Biochemist: The target is a site-specific DNA-methyltransferase (adenine-specific) from Candidatus Saccharibacteria, possibly just one domain of it.

Target sequence: MKKCSKIQKILHEISSKNDREMFSALIYLALIFFETDNYEGIEYLAKDYYGQMISEGRGFPNPDSKFSPSVVDFGELTGFMLEDIEKIKSGKITKDEARKANLDYLKNYIFNTSKKDN

Starting minibinder, 70 residues: MKNYTYEELQDLYKIYSISRDFFAEKLYGENGEKLSEDAKVELEVIIEQLDELMEAVEDRMEEIEEEENQ

The two are predicted to dock like this:
Amino acid sequence: MKKCSKIQKILHEISSKNDREMFSALIYLALIFFETDNYEGIEYLAKDYYGQMISEGRGFPNPDSKFSPSVVDFGELTGFMLEDIEKIKSGKITKDEARKANLDYLKNYIFNTSKKDN
Amino acid sequence: MKNYTYEELQDLYKIYSISRDFFAEKLYGENGEKLSEDAKVELEVIIEQLDELMEAVEDRMEEIEEEENQ
């Protein structure tokens, strides 16, 4: 289906058998979609692509890896983003407030759970 | 970017930079030759968007640094 074909094509072509690399890519893509107001892209990632990864059994966590985003990390981030989008549409929060929350969240999954930037 | 502390800006820059490096490796790395034209275009757009975000963060950080120097 061509309505999400660009996203599917790029995901297919940059995909990796290394789950760590793949879910990093998905998190980074969700981030840029949020920053550029591509909410349809976020919905695709959070619903269609997430469901596909779950059904394929990909990316289930290795909880000891601090640099290994998992399908769980991806699902949590995109879930928060979807909630934030609804709050932005209803006027409960601003885009800047949501970005700040995403930043706090991402620090725990991308940088290292043992280190916080000050 | 005016709603962020210097530390938050440092964190944003790092996040955008890590993201950019990933997509740049896919586009310009050894496997980039195998990408379709459509995928190359989308990666270029993504990288440009990240560059713009990183530039905005840098500009804001420089403004704060100037304020703190005086």

What does the site look like?

Structural biologist: It is helical, with hydrophobic target residues such as Y28, L29, I32, L103 and F111 among charged ones such as K6, E13, E35 and K100. The binder lays two helices across it. All structures and effects here are computed rather than measured, with each effect coming from a comparison of predicted interfaces. Each step modifies the reference, meaning the best design so far.

Biochemist: What does K2E do in the binder's opening loop?

Structural biologist: The modelled interaction is essentially unchanged, so the reference stays. Neither lysine nor glutamate keeps hold of the target, which probably explains why reversing the charge matters little.

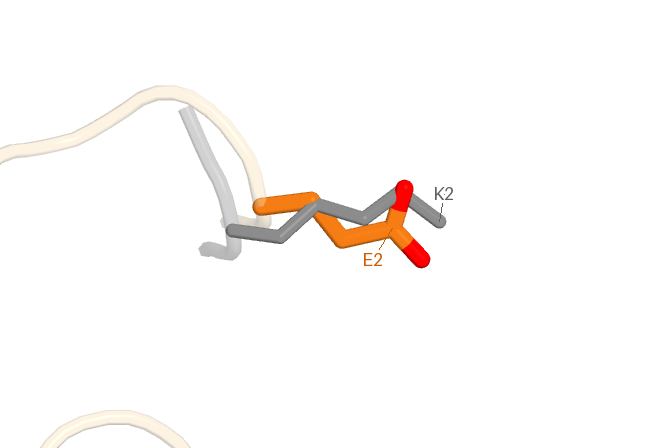
K2E, with the old side chain gray and the new one orange; target residues, blue in close-ups, are too distant to appear here. These views use one predicted model apiece and draw its polar contacts as dashes; some don't hold up in repeat predictions, and the text doesn't count them.

Biochemist: And Y4M/K14R/S19P?

Structural biologist: This is expected to be a stronger binder and becomes the reference. In the loop, M4 still lies against target R99 and K100 but gives up the tyrosine's hydrogen bonds. In helix 1, R14 keeps target F111 and adds a hydrogen bond to S114, while P19 rests on target Y28 as serine does. Binder F23 also gains target I32. No single substitution can take the credit.

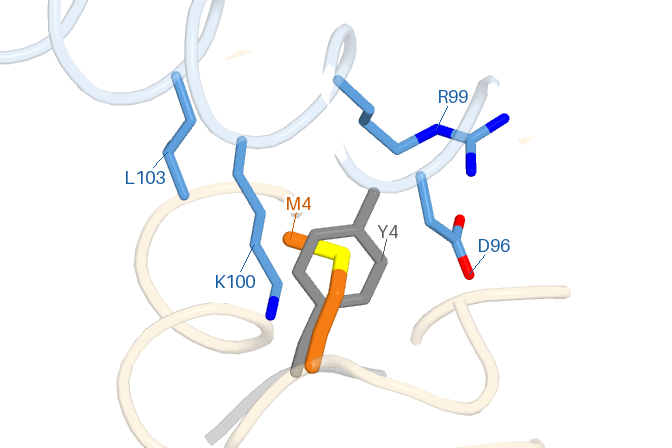
Y4M beside target D96, R99, K100 and L103.

Biochemist: How does F22K in helix 1 fare?

Structural biologist: The modelled interaction gets weaker. The phenylalanine ring covers target E21, A25 and Y28, whereas lysine only grazes Y28. A flexible, charged chain seems a poor replacement for that broad nonpolar face.

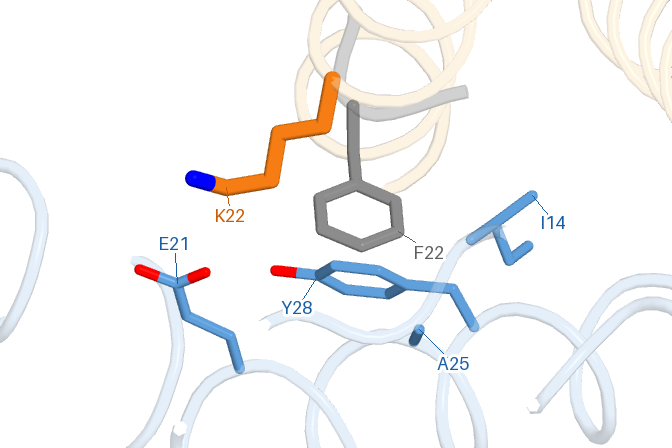
F22K with target I14, E21, A25 and Y28.

Biochemist: What about L50R in helix 2?

Structural biologist: A weaker binder is expected. Leucine sits against target I32, which arginine hardly reaches, and several helix 1 contacts rearrange. That hydrophobic spot probably prefers an uncharged partner.

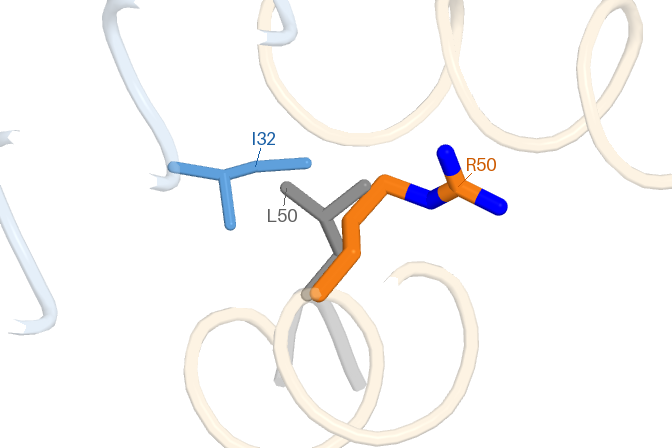
L50R next to target I32.

Biochemist: What happens with F22L?

Structural biologist: It weakens the modelled interaction. Leucine only brushes target Y28, and binder K26 loses its salt bridge to target E21. Hydrophobicity alone appears insufficient here; the ring's size and shape likely count too.

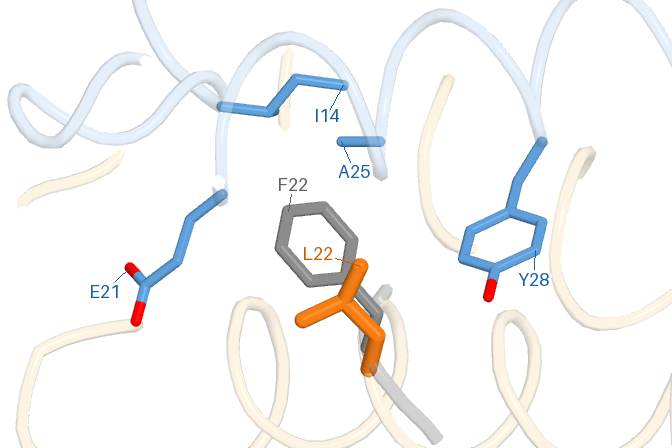
F22L with target I14, E21, A25 and Y28.

Biochemist: And Y16R, in helix 1?

Structural biologist: The modelled interaction gets much weaker. Tyrosine lies against target L31 and E35 and hydrogen-bonds to E35. Arginine could in principle pair with that glutamate, but it merely skims target I32, and the binder shifts position. The ring may help seat the helix.

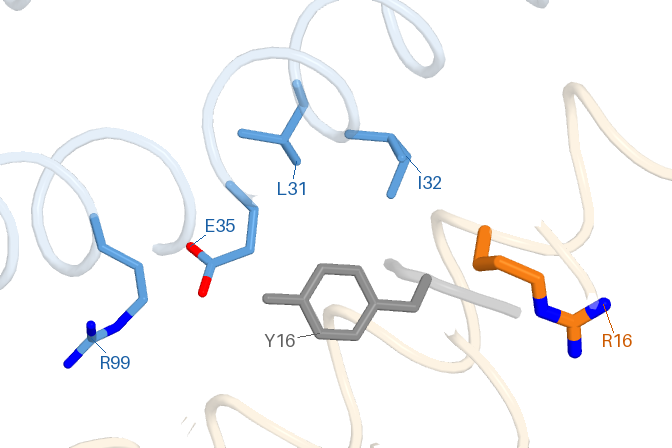
Y16R among target L31, I32, E35 and R99.

Biochemist: What comes of E42D in helix 2?

Structural biologist: Predicted binding stays about level, and the reference keeps E42. The shorter aspartate loses contact with target I10 but preserves the salt bridge to K6. Binder L43 picks up target I10, perhaps compensating.

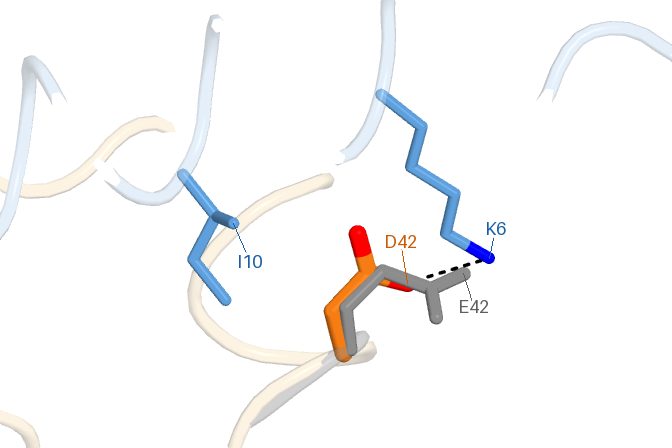
E42D near target K6 and I10.

Biochemist: How about the step N3D/I15E/Y16F?

Structural biologist: It is expected to be a much weaker binder, and it cannot be placed reliably on the target. In the reference, binder N3 makes a backbone hydrogen bond to target K100, and binder I15 nestles among target L103, L106, K107 and I110. Putting a charge in that largely nonpolar patch is probably costly, and F16 lacks the hydroxyl that bonds to target E35. These effects cannot be separated.

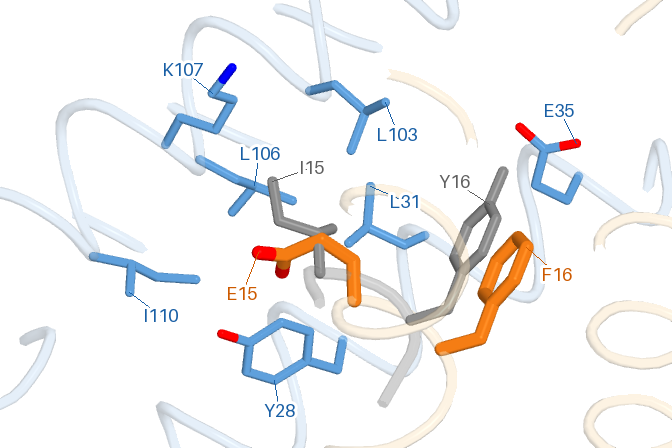
I15E/Y16F with target residues including L31, E35, L103, L106 and I110.

Biochemist: What does D38A do in helix 2?

Structural biologist: The modelled interaction hardly changes, so the substitution is left behind. A salt bridge to target K9 gives way to simple contact with the same lysine, suggesting this charge pair is dispensable.

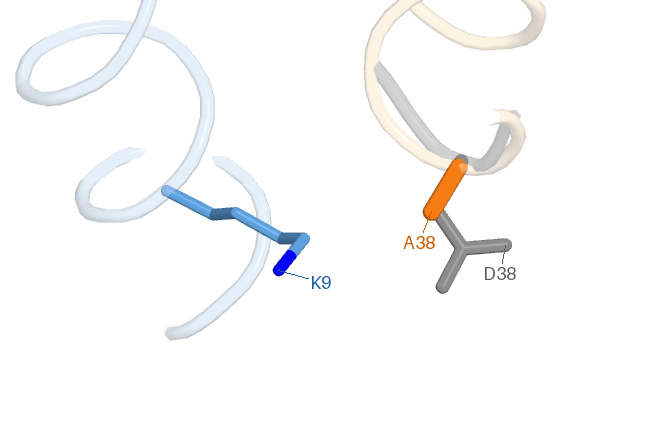
D38A beside target K9.

Biochemist: And L12E in helix 1?

Structural biologist: A much weaker binder is predicted, with no dependable bound arrangement. Leucine touches target R99 and L103 only lightly, so its contacts don't explain the size of the loss. Possibly glutamate would be partly shielded from water there, which is costly for a charge.

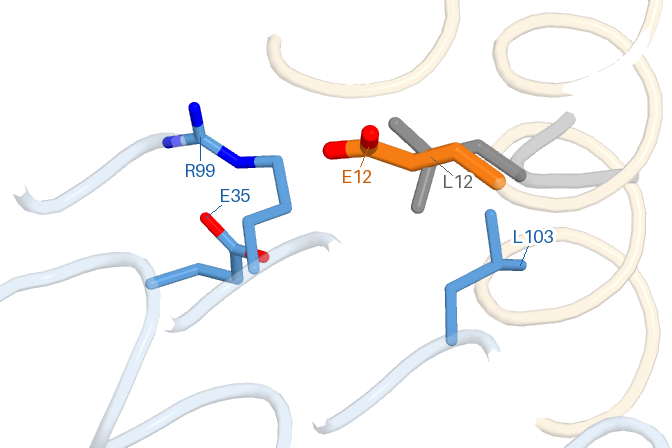
L12E laid onto the reference's pose, with target E35, R99 and L103.

Biochemist: Where does F22G lead?

Structural biologist: To a weaker modelled interaction. Glycine has no side chain to cover target E21, A25 and Y28, and neighbouring binder F23 trades target L29 and I32 for A25. As with lysine and leucine, the missing ring is the likely cause.

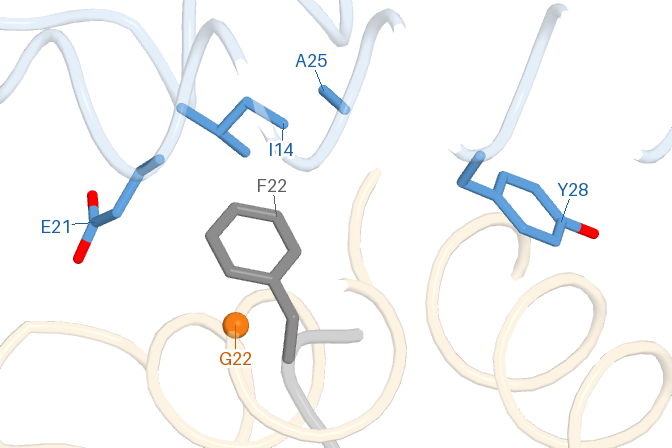
F22G with target I14, E21, A25 and Y28.

Biochemist: What about R14K/P19Q/A56K?

Structural biologist: Expected binding is about the same, and the reference stands. K14 keeps target F111 but loses the hydrogen bond to S114. Q19 contacts target Y28 and L31 and hydrogen-bonds to the Y28 backbone, while binder Y16 loses target L31. Position 56, in helix 2, makes no lasting contact either way. Gains and losses may cancel.

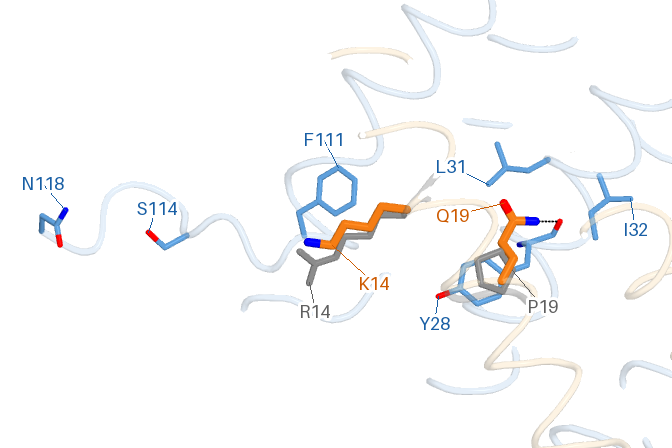
R14K/P19Q with target residues including Y28, L31, F111 and S114.

Biochemist: How does M1Q/F23L/I46S turn out?

Structural biologist: The modelled interaction gets far weaker, leaving the binder's placement uncertain. In the reference, M1 meets target D96 and R99, F23 in helix 1 spans target I14, Y28, L29 and I32, and I46 in helix 2 grazes target L29 and I32. Shrinking two side chains over one hydrophobic patch plausibly hurts, though no substitution is isolated.

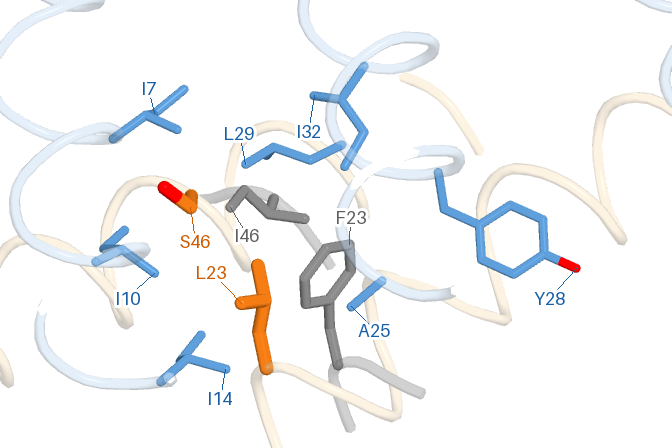
F23L/I46S facing target residues including I14, Y28, L29 and I32.

Biochemist: And L43K in helix 2?

Structural biologist: That is expected to be a weaker binder. Leucine lightly touches target I14, while lysine brushes I10 instead. Binder K26 also loses its hold on target I14, and binder F23 loses target I32, so the charge may disturb neighbouring packing.

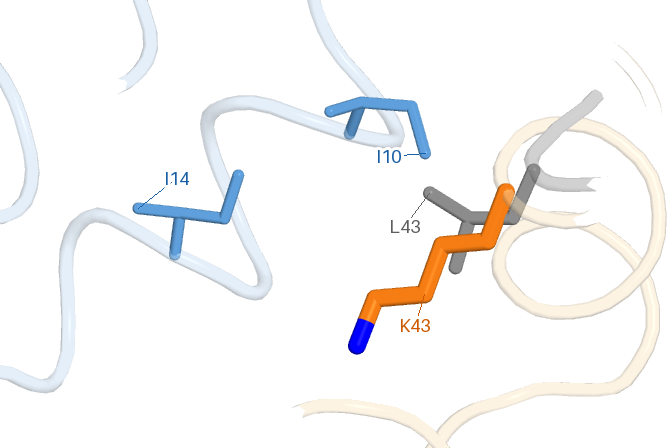
L43K near target I10 and I14.

Biochemist: What is the effect of Y16N/I18W/L53K?

Structural biologist: Predicted binding is much weaker, and no trustworthy complex emerges. The reference has Y16 on target L31 and E35, I18 on target Y28 and I110, and L53 on target E35. The step removes a ring and adds bulk in helix 1 while adding a charge in helix 2. Any of these could contribute.

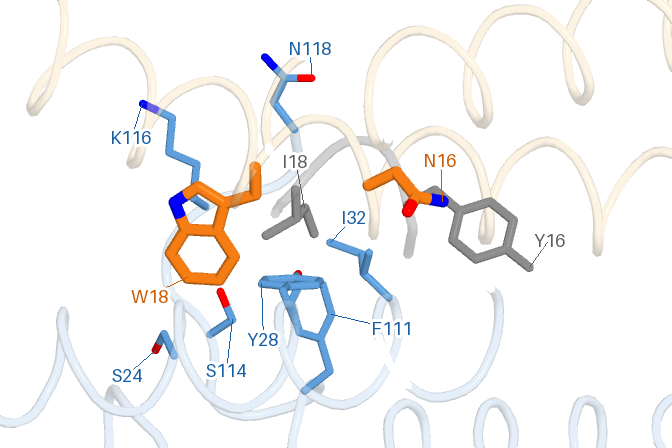
Y16N/I18W with target residues including Y28, I32, F111 and S114.

Biochemist: What about V41E in helix 2?

Structural biologist: The modelled interaction gets stronger, making this the reference. Neither residue has a persistent target contact. Binder D38 gains packing against target K9, and binder K26 loses its hydrogen bond to the target I14 backbone, so the contacts offer no clear explanation. Glutamate may simply suit an exposed position better.

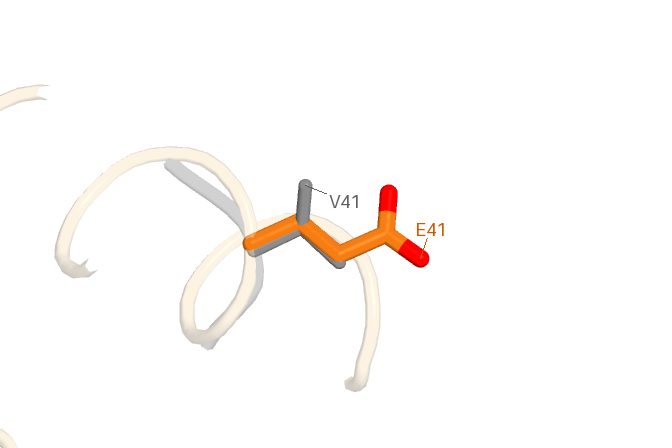
V41E, with no target residue near enough to draw.

Biochemist: And M4Y/R14K/P19M?

Structural biologist: The modelled interaction gets weaker, so M4, R14 and P19 stay. Y4 regains hydrogen bonds to target R99 and the D96 backbone, K14 keeps target F111, and M19 reaches target L31 and I32 as well as Y28. However, binder I15 loses target I110 and binder Y16 loses target L31. Added local contacts need not improve the whole interface, and the responsible substitution is unclear.

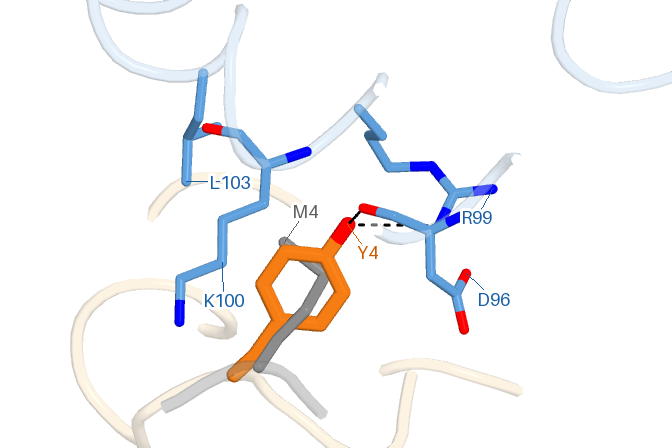
M4Y beside target D96, R99, K100 and L103.

Biochemist: What does I46L do in helix 2?

Structural biologist: A stronger binder is expected, and it becomes the reference. Isoleucine only skims target I10, L29 and I32, whereas leucine settles against L29 and I32. Binder K26 also recovers its hydrogen bond to the target I14 backbone. Leucine is the same size but branches farther from the backbone, which probably fits this patch better.

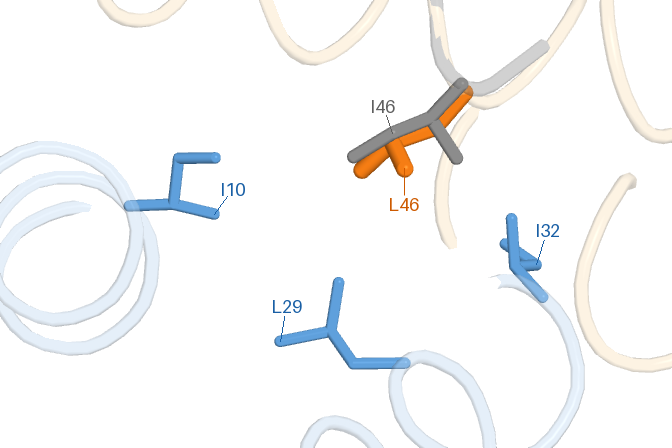
I46L with target I10, L29 and I32.

Biochemist: Which design is best overall?

Structural biologist: The one carrying Y4M/K14R/S19P/V41E/I46L. It has a confidently predicted interface and is expected to be a much stronger binder than the start.

Final sequence: MKNMTYEELQDLYRIYSIPRDFFAEKLYGENGEKLSEDAKEELEVLIEQLDELMEAVEDRMEEIEEEENQ

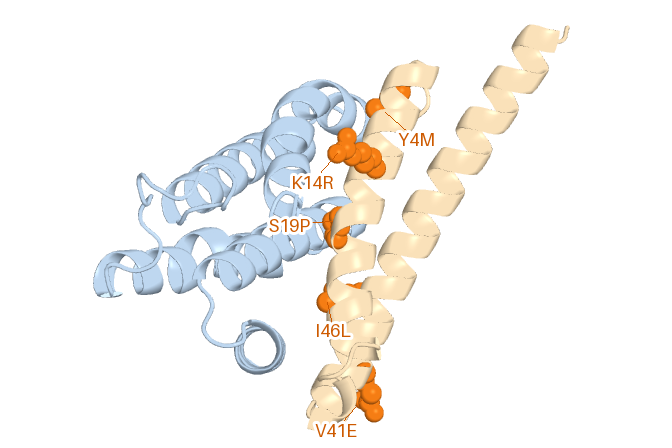
The whole final complex, with the target pale blue, the binder pale orange and side chains that differ from the start as orange spheres.

Biochemist: So what does this target want from a binder?

Structural biologist: The predictions favor a closely fitted hydrophobic centre. In helix 1, that means an aromatic F22 over target A25 and Y28, Y16 against target L31 and E35, and a nonpolar L12 near target L103. In helix 2, they favor leucines at 46 and 50 over the target's L29 and I32 patch. Binder I15, I18 and F23 also appear to carry the interface, though they change only in combination with other positions.

Around that centre, the preferred design pairs binder E8, D11, K26 and E42 with target K100, K107, E21 and K6, respectively. Binder position 38 tolerates alanine, 42 tolerates aspartate, and 41 does better with glutamate than valine. The predictions argue against removing the ring at 16 or 22, and against glutamate at 12, lysine at 43 or arginine at 50, even where the original leucine seems to make little contact.